# A nanobody against an Erythrobacteraceae FMN-binding protein

A cysteine lies on a helix at the centre of this site, with alanines nearby and aspartates and arginines around them. The target is an Erythrobacteraceae protein containing a pyridoxamine 5'-phosphate oxidase Alr4036 family FMN-binding domain. All structures and outcomes here were computed, not measured.

Target: MYEDFGEIRADVTDRLTHAVTDRSVPMHTPVVATADADARVMVLRGVERGGWLLRFHTDARAPKVAAILCDPRIAVLSYDKQAKIQLRMRGRARIERDGARVEEAWAESTNFARRCYLGDAPGQSSPVPTSGLPEAFETSEPADAQLVPARPNFALLMVEVEEIDWFSLAHSGHRRALLTPDEARWIAP

Starting nanobody: QVQLVESGGGLVQAGGSLRLSCAASRRISNPLLSAWFRQAPGKEREFVAKIEWSNDRTTYGDSVKGRFTISRDNAEYLVYLQMDSLKPEDTAVYYCAAVELVYEGGGIGYNLYWGQGTQVTVSS

Numbering is sequential along each chain, not by an antibody scheme. In the starting model, the nanobody's framework residues F37 and W114 lay against target C70, while K50 and R57 in CDR2 formed salt bridges with target D38. CDR3 reached across target A60, R61 and R97. Each step made substitutions in the best nanobody so far, called the reference.

## Step 1: N55T

N55 in CDR2 hydrogen-bonded to the backbone of target G123. Modelling N55T suggested far poorer binding, and it was discarded. The variant could not be placed reliably; perhaps the shorter, branched threonine could not reach that backbone.

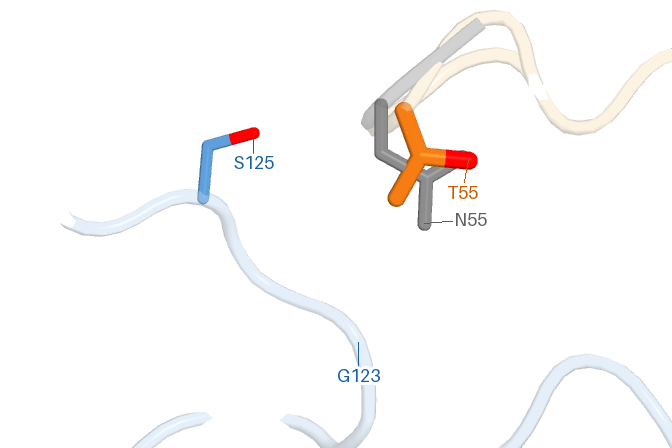
N55T near target G123 and S125, with the old side chain gray, the new one orange and target residues blue. The close-ups each come from a single predicted structure, whose polar contacts are dashed; the text follows the consensus of the predictions, so the two can differ.

## Step 2: G107R

G107 in CDR3 only grazed target P152. The predicted change with G107R was an increase in affinity, making it the reference. The arginine formed a salt bridge with target D98, probably helping by reaching a charge that glycine could not.

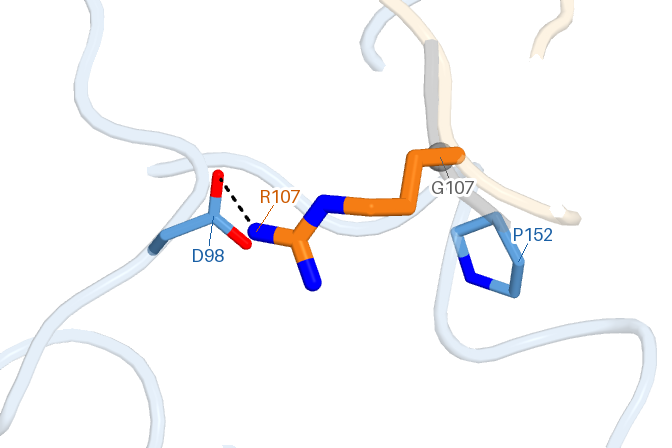
G107R with target D98 and P152.

## Step 3: I108L

I108 in CDR3 rested against target A60, R61, P152 and N153, its backbone hydrogen-bonded to R97. I108L weakened predicted affinity and was dropped. Leucine kept the hydrogen bond but lost R61 and N153, suggesting that the position of the branch mattered to the fit.

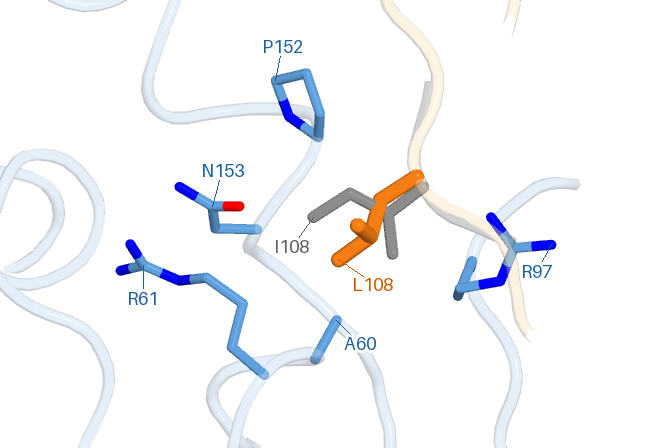
I108L with target A60, R61, R97, P152 and N153.

## Step 4: G106L

G106 in CDR3 made marginal contact with target P152. Following G106L, the target was predicted to be bound about as well as by the reference, which stood. Leucine hardly engaged P152 either, apparently finding little surface to cover, and binder I108 lost contact with target R61.

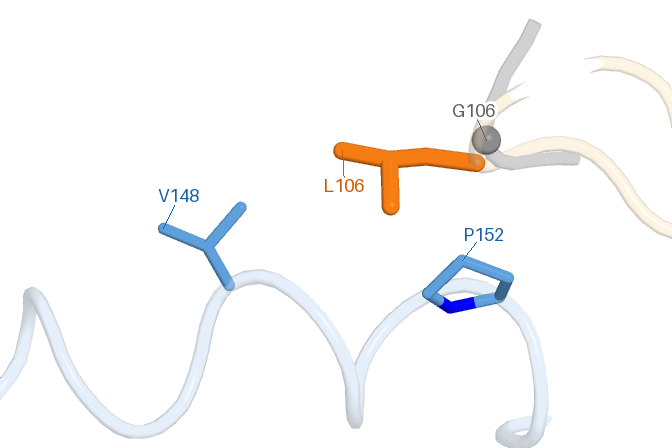
G106L with target V148 and P152.

## Step 5: G109D

G109 in CDR3 brushed target R97. After G109D, the binder showed a computed gain in affinity and became the reference. The aspartate formed a salt bridge with R97, which evidently outweighed the loss of a hydrogen bond from framework R45 to the backbone of target C70.

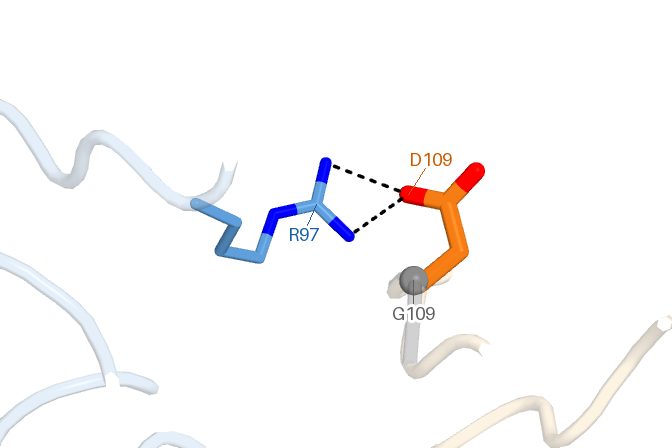
G109D with target R97.

## Step 6: E52D/Y103F

E52 in CDR2 touched target P63 and lay near the like-charged D38, while Y103 in CDR3 skimmed target R61. Modelling the pair suggested much poorer binding, so neither was kept. D52 retained P63 and no longer crowded D38, but F103 made no lasting contact. Binder L32 also lost target R61 and P63, and binder F37 lost target D71. That looser packing may have outweighed any charge relief, though neither substitution could be blamed alone.

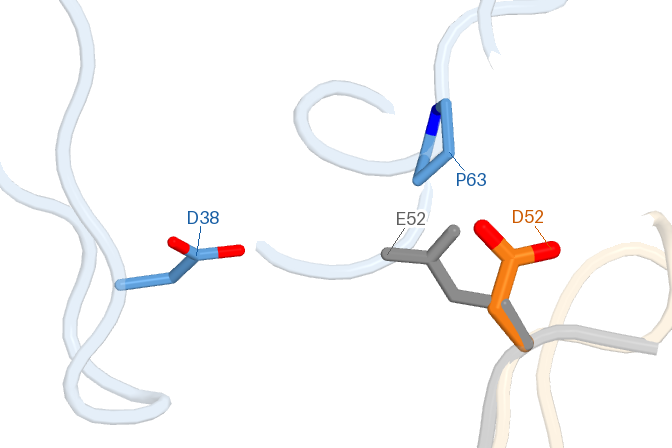
E52D with target D38 and P63.

## Step 7: S54N/Y103R

S54 in CDR2 hydrogen-bonded to the backbone of target G123 and, through its own backbone, to S125; Y103 still skimmed target R61. Predicted affinity increased, and both substitutions entered the reference. N54 kept the S125 bond and traded G123 for packing against Q124. R103 sat near the like-charged R61, and binder L32 lost target P63. These contacts did not readily explain the gain or show which substitution supplied it.

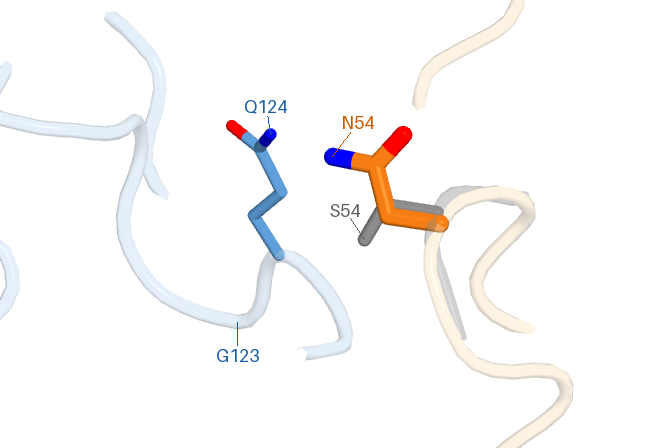
S54N with target G123 and Q124.

## Step 8: I108Y

I108 now contacted target A60, P152 and N153, with its backbone still bonded to R97. I108Y sharply weakened predicted affinity and was rejected. Tyrosine kept those contacts, added R61 and hydrogen-bonded to N153, but distant binder R45 lost its backbone bond to target R73. The ring may have been too large to fit without shifting the nanobody, so extra local contacts were a poor guide.

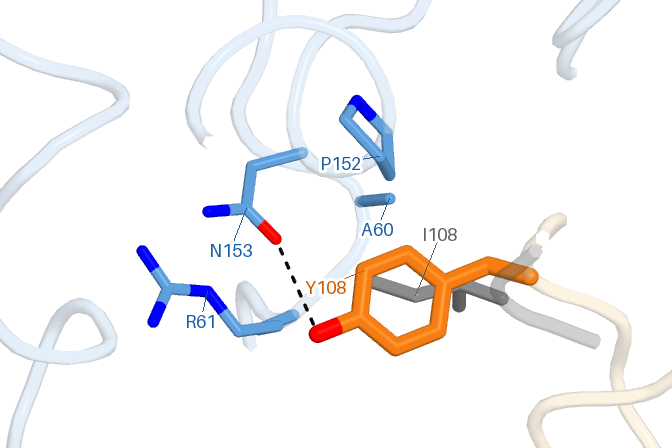
I108Y with target A60, R61, P152 and N153.

## Step 9: R103P/Y110H

R103 lay near target R61. Y110, also in CDR3, hydrogen-bonded to the backbone of target A60 and lay against A60, V65, L69 and R97. Following these substitutions, the target was expected to be bound far more weakly, and the reference stood. No dependable pose emerged. Histidine lacks tyrosine's reach and proline constrains a loop, so either could have been responsible.

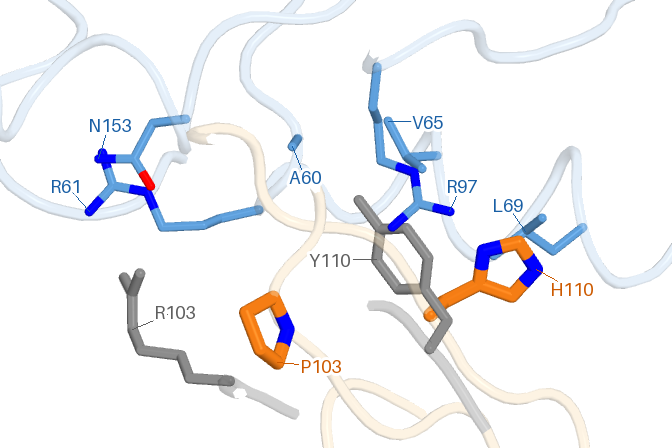
R103P/Y110H laid onto the reference pose, with target A60, R61, V65, L69, R97 and N153.

## Step 10: N54D/V99T

N54 touched target Q124 and bonded through its backbone to S125, while V99 in CDR3 sat against target A66. The variant showed a large computed loss in affinity and was set aside. D54 kept the backbone bond but lost Q124, and T99 still touched A66. A new negative charge or a hydroxyl against a nonpolar alanine could have been costly, but the two were not separated.

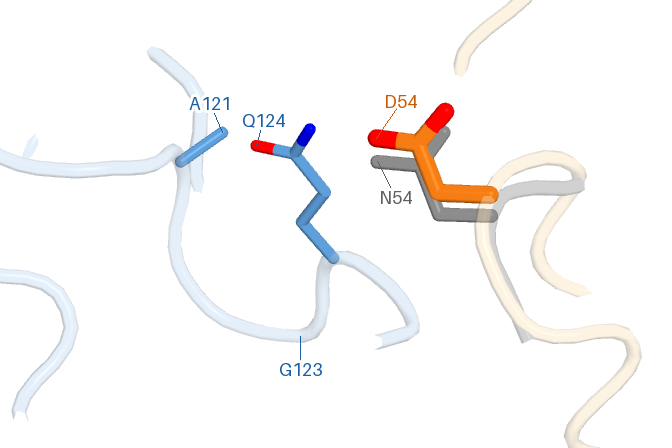
N54D with target A121, G123 and Q124.

## Step 11: R103Y/D109G

R103 neighboured target R61, and D109 paired with target R97. Modelling the return of both to their starting residues suggested poorer binding, so R103 and D109 stayed. The tyrosine and glycine made only glancing contacts. Losing the salt bridge was a likely cause, consistent with step 5, although position 103 may have contributed.

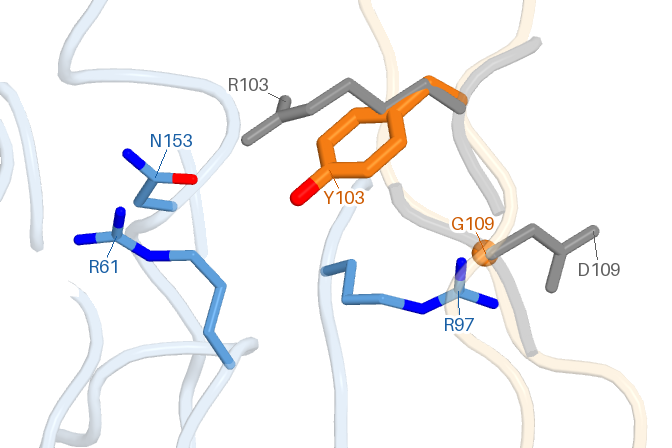
R103Y/D109G with target R61, R97 and N153.

## Step 12: L33Y/N54Q

L33 in CDR1 rested on target A66, and N54 contacted target Q124 and S125. The predicted change was an increase in affinity, and the pair was carried forward. Y33 spread across target D36, A66, A67 and C70 and hydrogen-bonded to D36, while Q54 kept only the backbone bond to S125. Binder R45 regained its bond to target C70, and binder T59 gained a bond to the backbone of target D36 and contact with D38. Tyrosine plausibly bridged the helix and the acidic loop, though it was never tested alone.

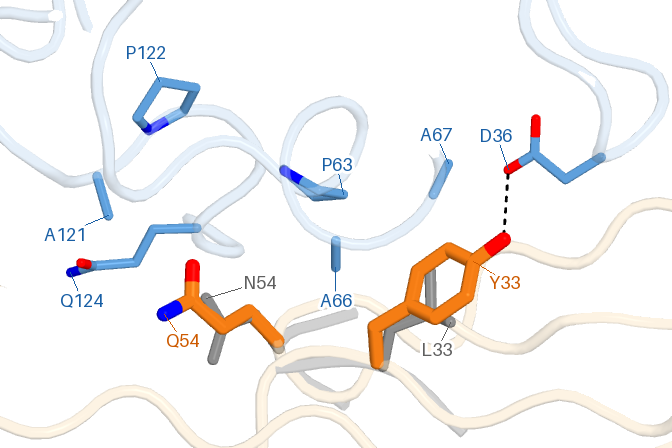
L33Y/N54Q with target D36, P63, A66, A67, A121, P122 and Q124.

## Step 13: G106K

G106 still only grazed target P152. G106K left predicted affinity essentially unchanged and was not adopted. Lysine, like leucine, found no real partner, suggesting that this position faced mostly solvent. The bond from binder R45 to target C70 disappeared without evident cost.

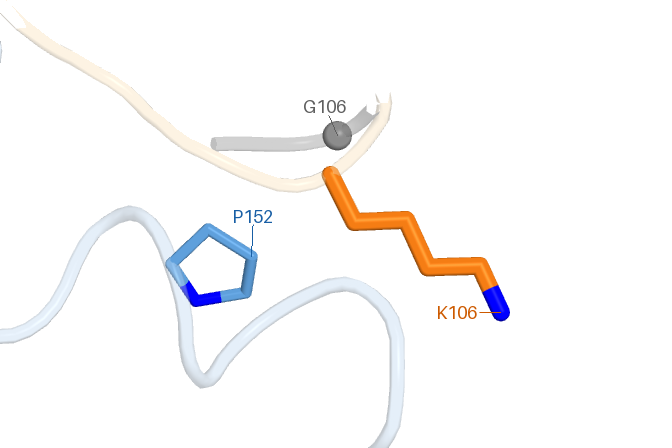
G106K with target P152.

## Step 14: K50Y/L101F

K50 in CDR2 formed salt bridges with target D36 and D38, and L101 in CDR3 leaned on target R61. Following K50Y/L101F, predicted binding was far worse than the reference's, and both were discarded. The model found no convincing placement. Removing the positive charge from between the aspartates was a plausible cause, but the bulkier phenylalanine could not be excluded.

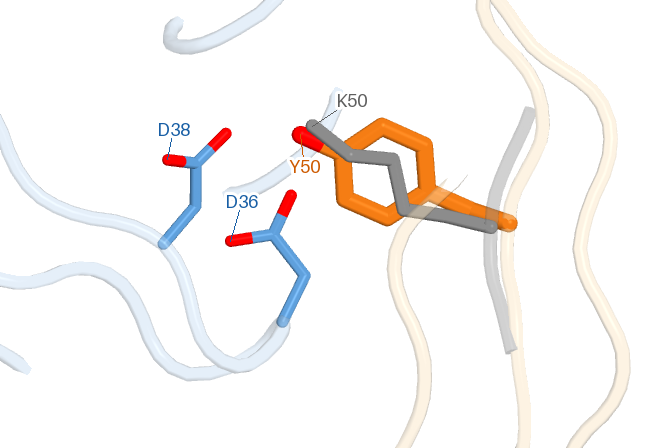
K50Y laid onto the reference pose, with target D36 and D38.

## Step 15: D109S

D109 held its salt bridge with target R97. After D109S, the binder showed a steep predicted loss in affinity, so aspartate remained. The pose became uncertain. Serine cannot pair charges with R97, but that seemed only part of the explanation, since designs with glycine here had still docked.

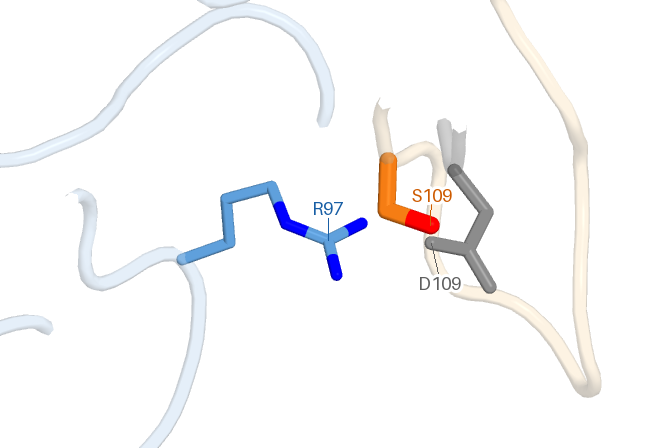
D109S laid onto the reference pose, with target R97.

## Step 16: I108W/Y110M

I108 lay against target A60, R61 and N153, its backbone bonded to R97. Y110 covered target V65, L69 and R97 and bonded to the A60 backbone. Modelling suggested far poorer binding, and neither substitution was retained. No reliable complex was obtained. Tryptophan may have crowded position 108, as tyrosine seemed to, while methionine removed both the ring and the hydroxyl at 110.

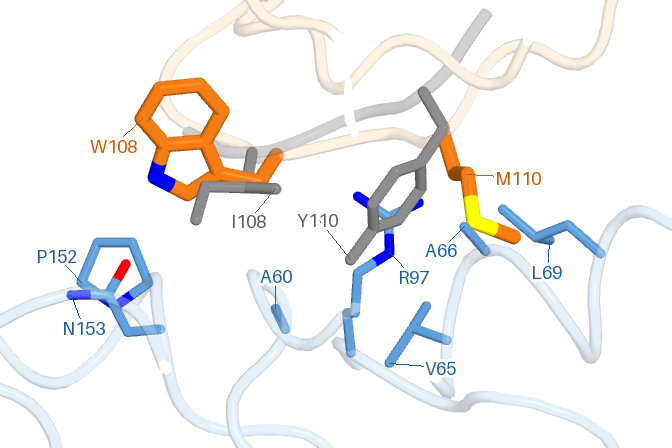
I108W/Y110M laid onto the reference pose, with target A60, V65, A66, L69, R97, P152 and N153.

## Step 17: L112F

L112 in CDR3 made only light contact with target L69 and C70. Predicted affinity decreased with L112F, and leucine was kept. Phenylalanine settled against C70, but binder L32 lost target R61 and binder R45 lost its bond to C70. The ring may have nudged the surrounding interface out of place.

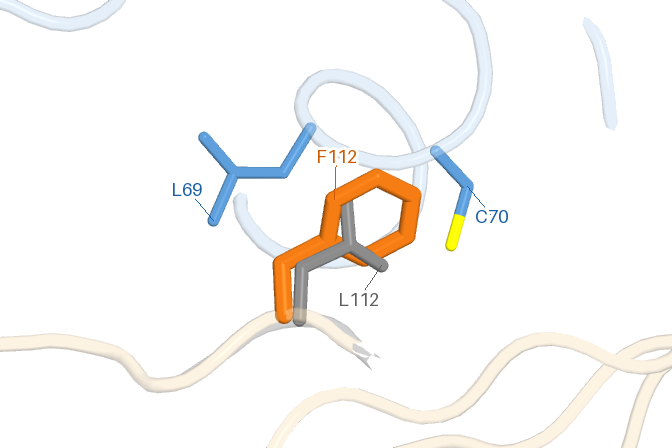
L112F with target L69 and C70.

## The final design and the target's preferences

The best design came from step 12 and carried L33Y/S54Q/Y103R/G107R/G109D. Its modelled interface was confident, and its predicted binding was far better than the starting nanobody's.

Final nanobody: QVQLVESGGGLVQAGGSLRLSCAASRRISNPLYSAWFRQAPGKEREFVAKIEWQNDRTTYGDSVKGRFTISRDNAEYLVYLQMDSLKPEDTAVYYCAAVELVREGGRIDYNLYWGQGTQVTVSS

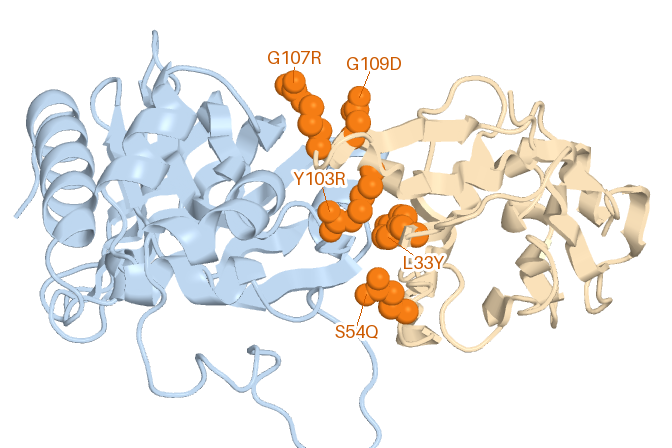
The final complex, with the target pale blue, the binder pale orange and side chains that differ from the start as orange spheres.

The predictions favored complementary charge, most clearly aspartate at binder 109 opposite target R97. Arginine at 107 also helped, although its bridge to target D98 was not among the final contacts. Binder K50 and R57 met the acidic patch formed by target D36 and D38.

Along the target helix, the favored design offered nonpolar and aromatic surfaces: L32 and V99 against A66, F37 and W114 against C70, and tyrosines at 33 and 110 that combined packing with hydrogen bonds. Isoleucine was preferred at 108 and asparagine at 55. Position 54 accepted neutral polar side chains, and 106 was indifferent to those tried.

The predictions argued against aromatic bulk at 108 or 112, leucine at 108, threonine at 55 and removing the charge at 109. Replacing K50 or Y110 also looked risky, though each was changed only alongside another residue.